# Side-chain replacements in a nanobody against a phage integrase

The binder covers a surface of strands, loops and adjoining helices on a phage integrase from Actinobacillus minor, with several lysines, a run of glutamates and some hydrophobic side chains. The target may be only one domain of the protein, and the binder is a 126-residue nanobody (VHH).

Target sequence: MKIKNAKPKAKDYSLFDGYNLHLLIKPNNSKLWKFIYQSPETGKRIKLSLGKYPFKTLTEAREEARNYYKLLSDGICPKTHLE

Starting binder: QVQLQESGGGLVQAGGSLTLSCAVSGLTSSSNDIGWFRQAPGKEREFVAAIRWSGGSTYYTDSVKGRFTISRDNAKNTVFLQMNSLKPEDTAVYYCAATRLGYGDSDDYEDLFVYWGQGTQVTVSS

In silico complex, binder last:
């Protein structure tokens, strides 16, 4: 994923980095980390915001996404676990 | 529960300096962000600066870049805002705020701050 070359567009768009990690790029050039998954408890699609790029780095976002991905593999909903 | 308490506000002449402090308690994770917002009379609250609780990365609104520095005391649960080269337009109530773990699902970063202090007044005279 090449974040440095990502430019804003007229509408929101996302770059996918694997392990359910996405970078949301808004028209105003704001960039937010998202972790998007289907809840193992409810079946609903959940989108967690993980913080702002480059304030939270790619390495930090990957570490967090990896941790949440492991919770999912264990059948645990990350949102409920954090609550 | 997360609690935030600001201190260090006061009256200062234009061009002067002031340091604000935010005592933070009740955080259960290093994944929170702590920030400063300000609200001038008759205006909406605006973002000033943020620091990641872990790692110490910082982010500033354009109008304060190069003048304000946000930092954290690792030995204490305290975040500081060093304000240099103060201008009358910096006059406001300054609020310390925090995101929660998981941040929520808003697509606007500033909306992810959900814990708030009571505020401290900063007045910059010309």
């Amino acid at each position: 994923m090449k974040i440095k070359n990502a430019k804003p567009k007229a509408k929101d768009y996302s770059l996918f980095d694997g392990y359910n990690l996405h970078l949301l790029i808004k028209p105003n050039n704001s960039k937010l980390w998202k972790f998007i998954y289907q809840s193992p408890e409810t079946g609903k699609r959940i989108k967690l915001s993980l913080g702002k790029y480059p304030f939270k780095t790619l390495t930090e976002a990957r570490e967090e996404a990896r941790n949440y991905y492991k919770l999912l593999s264990d059948g645990i909903c990350p949102k409920t676990h954090l609550e | 529960q997360v609690q935030l308490q600001e201190s260090g506000g006061g009256l200062v002449q234009a061009g002067g300096s002031l340091t604000l402090s935010c005592a933070v308690s009740g955080l259960t994770s290093s994944s929170n962000d702590i920030g400063w917002f300000r609200q001038a009379p008759g205006k909406e609250r605006e973002f000033v600066a943020a620091i990641r609780w872990s790692g110490g990365s910082t982010y500033y609104t354009d109008s304060v870049k190069g003048r304000f520095t946000i930092s954290r005391d690792n030995a204490k649960n305290t975040v500081f805002l060093q304000m240099n080269s103060l201008k009358p337009e910096d006059t406001a109530v300054y609020y310390c705020a925090a995101t929660r773990l998981g941040y929520g699902d808003s697509d606007d970063y500033e909306d992810l701050f959900v814990y708030w202090g009571q505020g401290t007044q900063v007045t910059v005279s010309s």

All structures and binding outcomes here are in silico predictions, not measurements. Numbering is sequential along each chain and follows no antibody scheme. Replacements are always in the binder, and each variant is compared with the parent sequence, the best design up to that point.

## Variant 1

D33->L/I51->Y/R52->H ranks far lower than the starting binder. In the parent, D33 of CDR1 and R52 of CDR2 rest against target F55, which I51 only grazes. R52 also forms salt bridges with target E60 and E64. Histidine is shorter and mostly neutral, so it probably cannot take over that role, but the variant has no reliable pose in which to check.

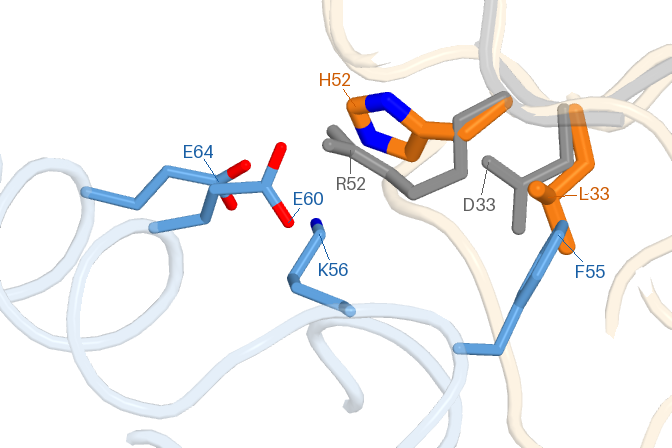
R52->H and D33->L near target F55, K56, E60 and E64, with the variant laid onto the earlier pose (old side chains gray, new ones orange, target residues blue). Here and below, any dashes link polar atoms that lie close in one sampled model; the description keeps to bonds found in a majority of the models.

## Variant 2

R52->F/D108->E is predicted to diminish binding. Phenylalanine could stack on target F55 but has no charge to offer the glutamates that R52 pairs with. D108 in CDR3 only brushes target K26 and L32. Loss of the arginine is the likelier cause, although the placement of this variant is uncertain.

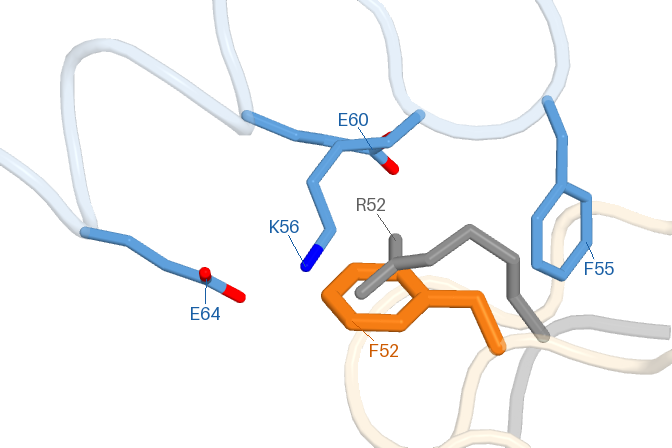
R52->F with target F55, K56, E60 and E64.

## Variant 3

G55->K/L101->F/Y109->D ranks far lower and yields no dependable pose. Binder G55 in CDR2 has no lasting contact in the parent, and L101 in CDR3 lies just within reach of target Y68 and L82. Y109, also in CDR3, lies against target K52 and F55. Exchanging its ring for a small acid plausibly removes useful packing, though the other replacements may contribute.

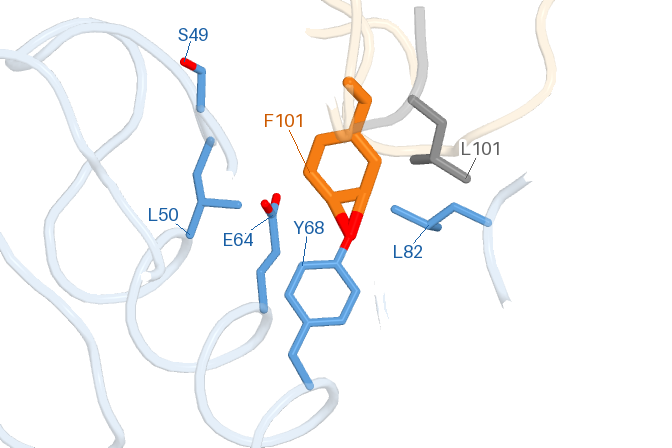
L101->F with target L50, E64, Y68 and L82.

## Variant 4

D105->E, in CDR3, is predicted to boost binding. Like the aspartate, the glutamate hydrogen-bonds through its backbone to target K34 and packs against K47. It also forms a new salt bridge with target K79, suggesting that one extra methylene brings the carboxylate within range. This variant becomes the parent sequence.

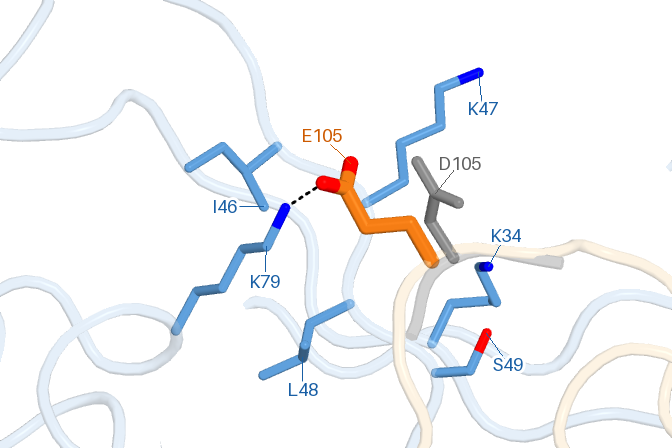
D105->E with target K34, I46, K47 and K79.

## Variant 5

S54->K/Y103->G ranks higher, and both replacements are carried forward. In CDR2, S54 has no persistent contact, whereas K54 brings a positive charge to the edge of target E60 and E63. In CDR3, glycine gives up the packing of Y103 against target S49, L50 and G51. Charge attraction or a less crowded loop could outweigh that loss; this pair does not distinguish them.

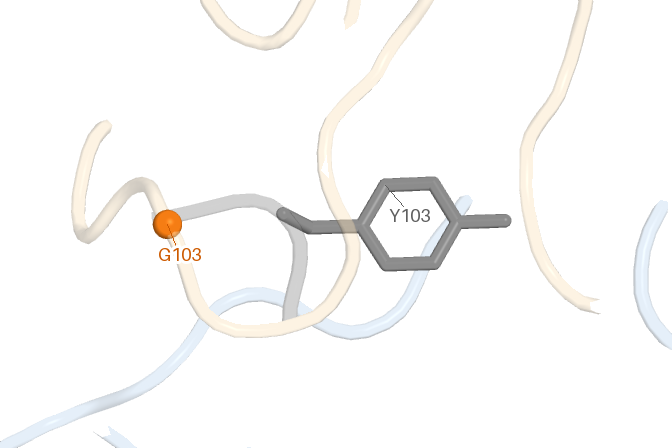
Y103->G, with the old binder laid onto the new pose and no target residue close enough to draw.

## Variant 6

With S31->K/E105->Y, the design ranks far lower. K31 in CDR1 packs against target E64, which serine only skims, and binder R52 gains a hydrogen bond to the backbone of target F55. Y105, however, merely leans on target K79. The salt bridge, the hydrogen bonds to target K34 and K47 and the packing on I46 and K47 all disappear, which probably outweighs the gains.

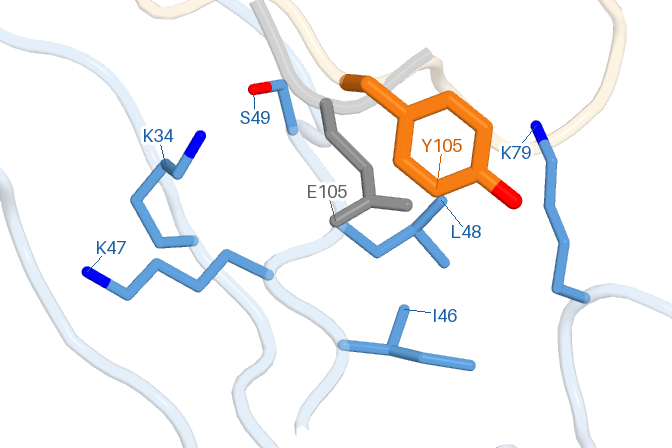
E105->Y with target K34, I46, K47 and K79.

## Variant 7

K54->L/L101->P/E105->D is predicted to diminish binding. L54 loses the light contact with target E60 and E63. Where L101 packs against target E64 and L82, proline only grazes L82. D105 keeps its backbone hydrogen bond to target K34 but lacks the bridge to K79, and binder R52 no longer packs against target K56. Any of these losses could matter.

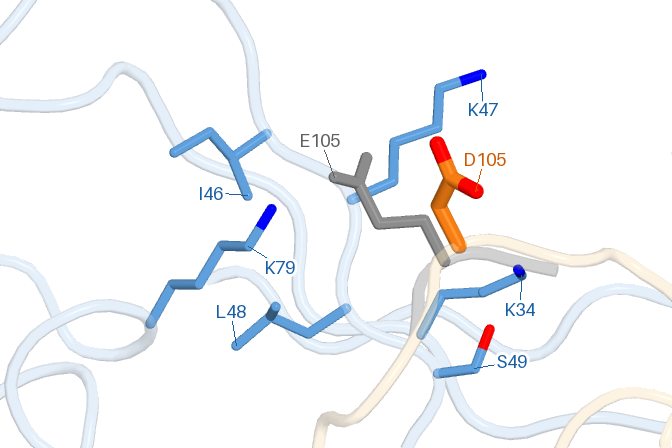
E105->D with target K34, I46, K47 and K79.

## Variant 8

S31->K/S57->M/S106->A ranks far lower. In the parent, S31 is close to target K56 and E64, S57 of CDR2 rests on target F55, and S106 of CDR3 hydrogen-bonds through its backbone to target S49. Alanine could in principle keep that bond. With no trustworthy pose, the contacts leave the drop unexplained.

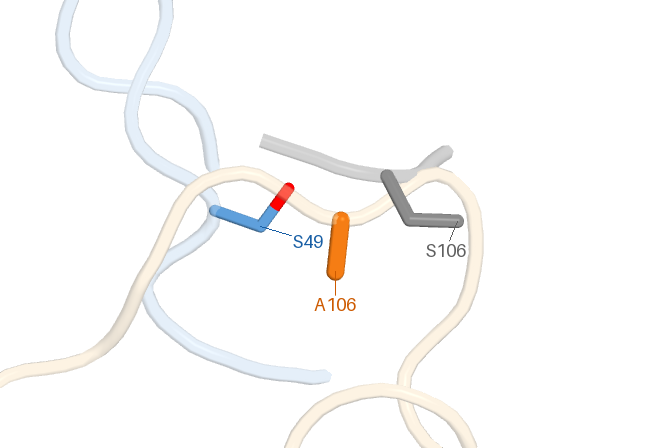
S106->A with target S49.

## Variant 9

E105->D on its own ranks lower. The aspartate makes only glancing contact with target K34, K47 and S49, without the glutamate's hydrogen bonds or its salt bridge to K79. The charge is unchanged, so this result and variant 4 both point to side-chain length.

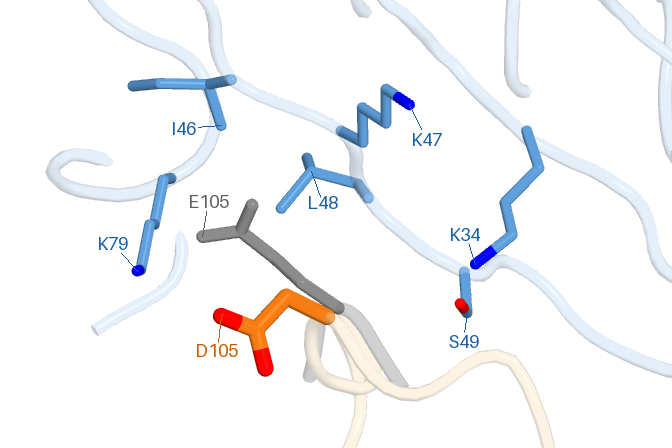
E105->D with target K34, K47, S49 and K79.

## Variant 10

R52->G/G104->P is predicted to diminish binding sharply. Glycine at 52 gives up the salt bridge to target E60 and the packing against F55 and K56. In CDR3, G104 forms a main-chain hydrogen bond with target S49, which is lost with proline, a rigid residue lacking an amide hydrogen. Neighboring E105 also loses its hold on target K34 and K47, so both CDR2 and CDR3 appear to be disturbed.

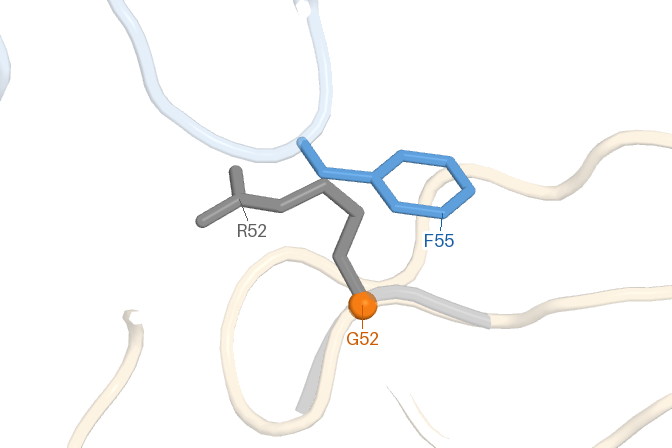
R52->G with target F55, the old binder laid onto the new pose.

## Variant 11

R100->H/E105->Y ranks far lower. R100 in CDR3 packs against target E83 and hydrogen-bonds to its backbone, while histidine hardly reaches it. Y105 packs against and hydrogen-bonds to target K79, but abandons K34, I46 and K47. As in variant 6, a neutral ring seems a poor substitute for an acid among these lysines.

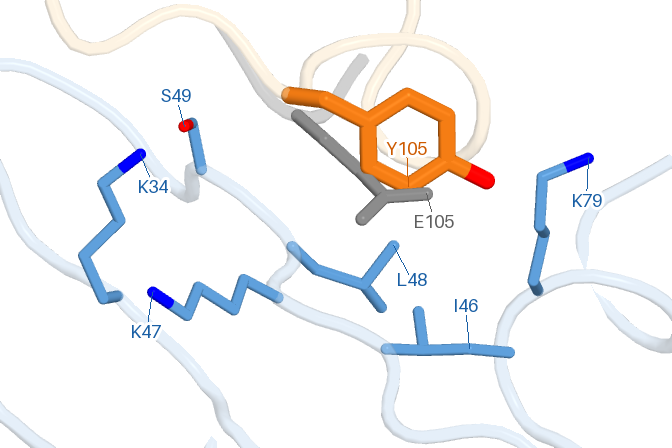
E105->Y with target K34, I46, K47 and K79.

## Variant 12

D33->L alone is predicted to diminish binding greatly, leaving no reliable pose. D33 packs against target F55, where leucine might seem the better chemical match, so the contact does not explain the result. The aspartate may help organize the binder's own loops. This replacement could also account for much of the drop in variant 1.

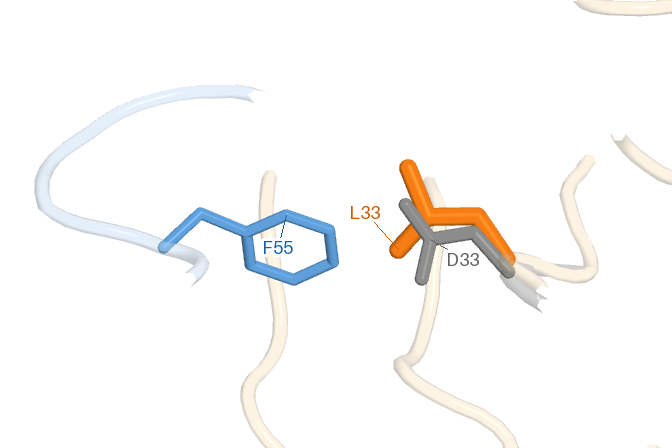
D33->L with target F55, the variant laid onto the earlier pose.

## Variant 13

The pair S57->I/G102->Y ranks lower. I57 rests on target F55 as serine does. In CDR3, G102 lightly touches target L48, S49, Y68 and L82, whereas tyrosine packs against L82 alone. Binder R52 loses its packing on target K56, so the added bulk may shift the fit.

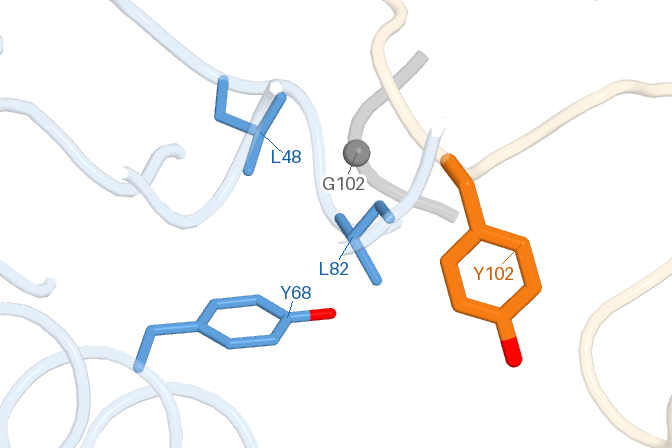
G102->Y with target L48, Y68 and L82.

## Variant 14

S57->N/Y59->I/Y109->W is predicted to boost binding and becomes the parent sequence. N57 keeps the packing on target F55 and adds a hydrogen bond to its backbone. I59 in CDR2 preserves the tyrosine's contacts with target K52 and F55, and the larger W109 covers both while extending to G51. A closer fit around F55 may offset the loss of a salt bridge between binder D108 and target K26, but no single replacement can be credited.

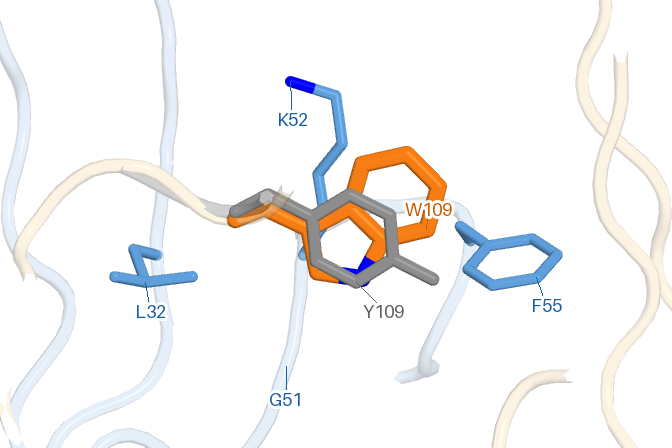
Y109->W with target L32, G51, K52 and F55.

## Variant 15

R100->N/L101->M/G104->P ranks far lower. N100 loses a faint contact with target E83, and M101 keeps target L50 and Y68 while trading L82 for E64. Proline again removes the main-chain bond to target S49, and E105 again loses its hydrogen bonds, suggesting a distorted CDR3. The bridge from binder K54 to target E63 also goes. New links from binder S106 to target K34 and binder D107 to target K26 do not appear to compensate.

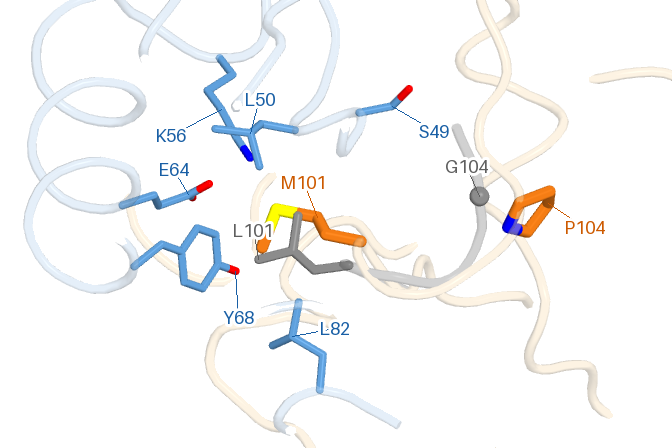
L101->M and G104->P with target S49, L50, E64, Y68 and L82.

## Variant 16

T58->V/W109->F ranks about level with the parent sequence, which is retained. Position 58 in CDR2 only skims target F55 with either residue. F109 still packs against target K52 and F55, though it misses G51, and binder K54 loses its bridge to target E63. A smaller aromatic ring therefore seems adequate at 109.

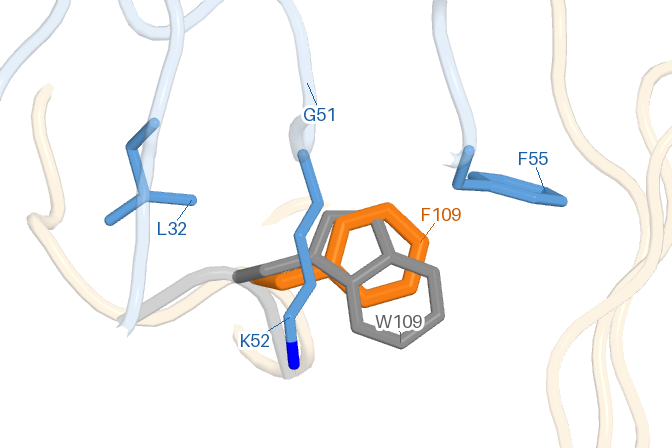
W109->F with target L32, G51, K52 and F55.

## Variant 17

I51->M/L101->W/E105->W is predicted to diminish binding. M51 remains marginal to target F55. W101 keeps target L82 but loses L50 and Y68, and W105 exchanges the glutamate's polar bonds for packing on target L48 and K79. Binder N57 and G102 gain hydrogen bonds to target P54 and Y68, respectively, while binder A50 leaves target F55. The large rings probably fit less well than the side chains they replace.

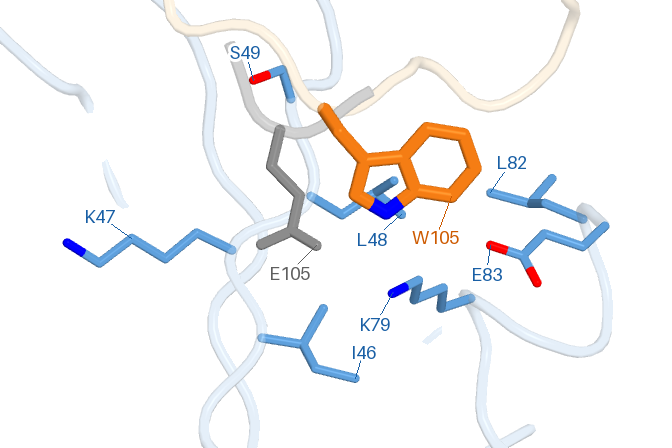
E105->W with target I46, K47, L48, K79 and L82.

## Variant 18

S106->D/L112->F, both in CDR3, ranks far lower. D106 keeps the backbone hydrogen bond to target S49 and adds one to K34, and F112 packs against S49 as leucine does. The losses fall on neighbors: binder E105 loses target I46 and its bond to the K47 backbone, and binder D107 leaves target L24. Extra charge or bulk may displace the loop.

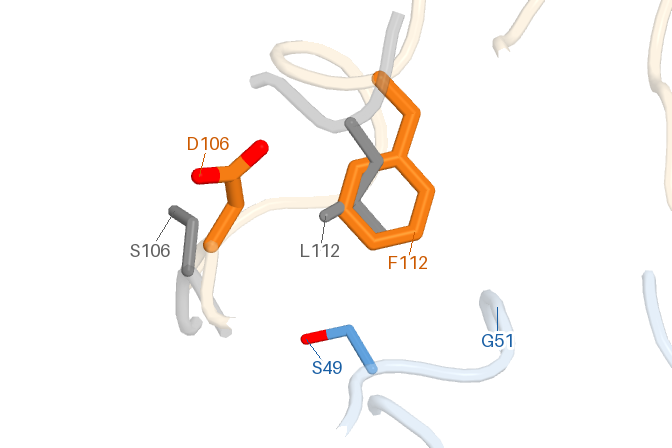
S106->D and L112->F with target S49 and G51.

## Variant 19

G103->Y ranks lower. Neither residue holds a lasting target contact here, and binder S106 and D107 actually gain links to target K34 and K26, so the contacts do not explain the result. Glycine may favor a suitable CDR3 conformation, which would also fit variant 5.

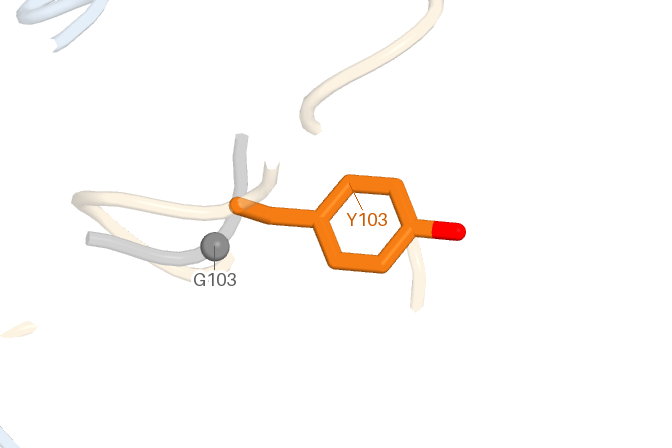
G103->Y, with no target residue close enough to draw.

## Final design and target preferences

The best design is variant 14, carrying S54->K/S57->N/Y59->I/Y103->G/D105->E/Y109->W. It ranks far higher than the starting binder, and its interface is predicted with moderate confidence.

Final binder: QVQLQESGGGLVQAGGSLTLSCAVSGLTSSSNDIGWFRQAPGKEREFVAAIRWKGGNTIYTDSVKGRFTISRDNAKNTVFLQMNSLKPEDTAVYYCAATRLGGGESDDWEDLFVYWGQGTQVTVSS

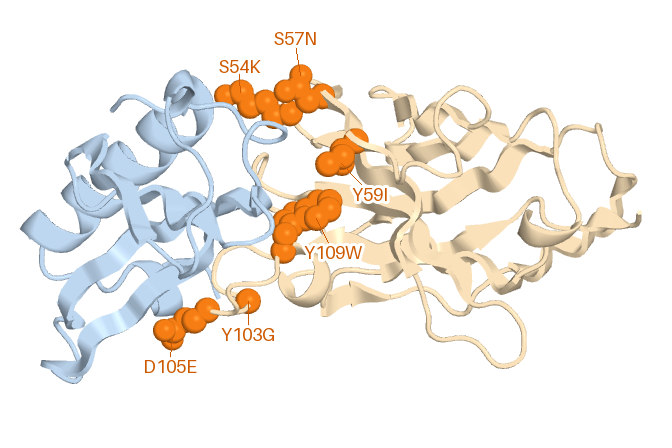
The final complex, with the target pale blue, the binder pale orange and side chains that differ from the start as orange spheres.

The predictions favor a binder that surrounds target F55, here with D33, A50, R52, N57, I59 and W109. Position 109 appears to suit an aromatic ring, and 57 a polar side chain that can reach the target backbone. On the acidic helix, the favored design pairs R52 with target E60 and E64, and K54 with E63, although neither position is tested alone. Binder L101 covers target L50, Y68 and L82.

Along the target's strands, the predictions favor an acid at binder position 105 long enough to reach target K79, with binder D107 paired to target K34. They also favor glycine at 103 and a small, flexible G104 and S106, whose backbones bond to target S49.

The clearest replacements to avoid are D33->L, E105->D and G103->Y, each of which ranks lower by itself. Removing R52, or placing proline at 104 or an aromatic ring at 101 or 105, also consistently accompanies weaker predicted binding, though only in combination with other replacements.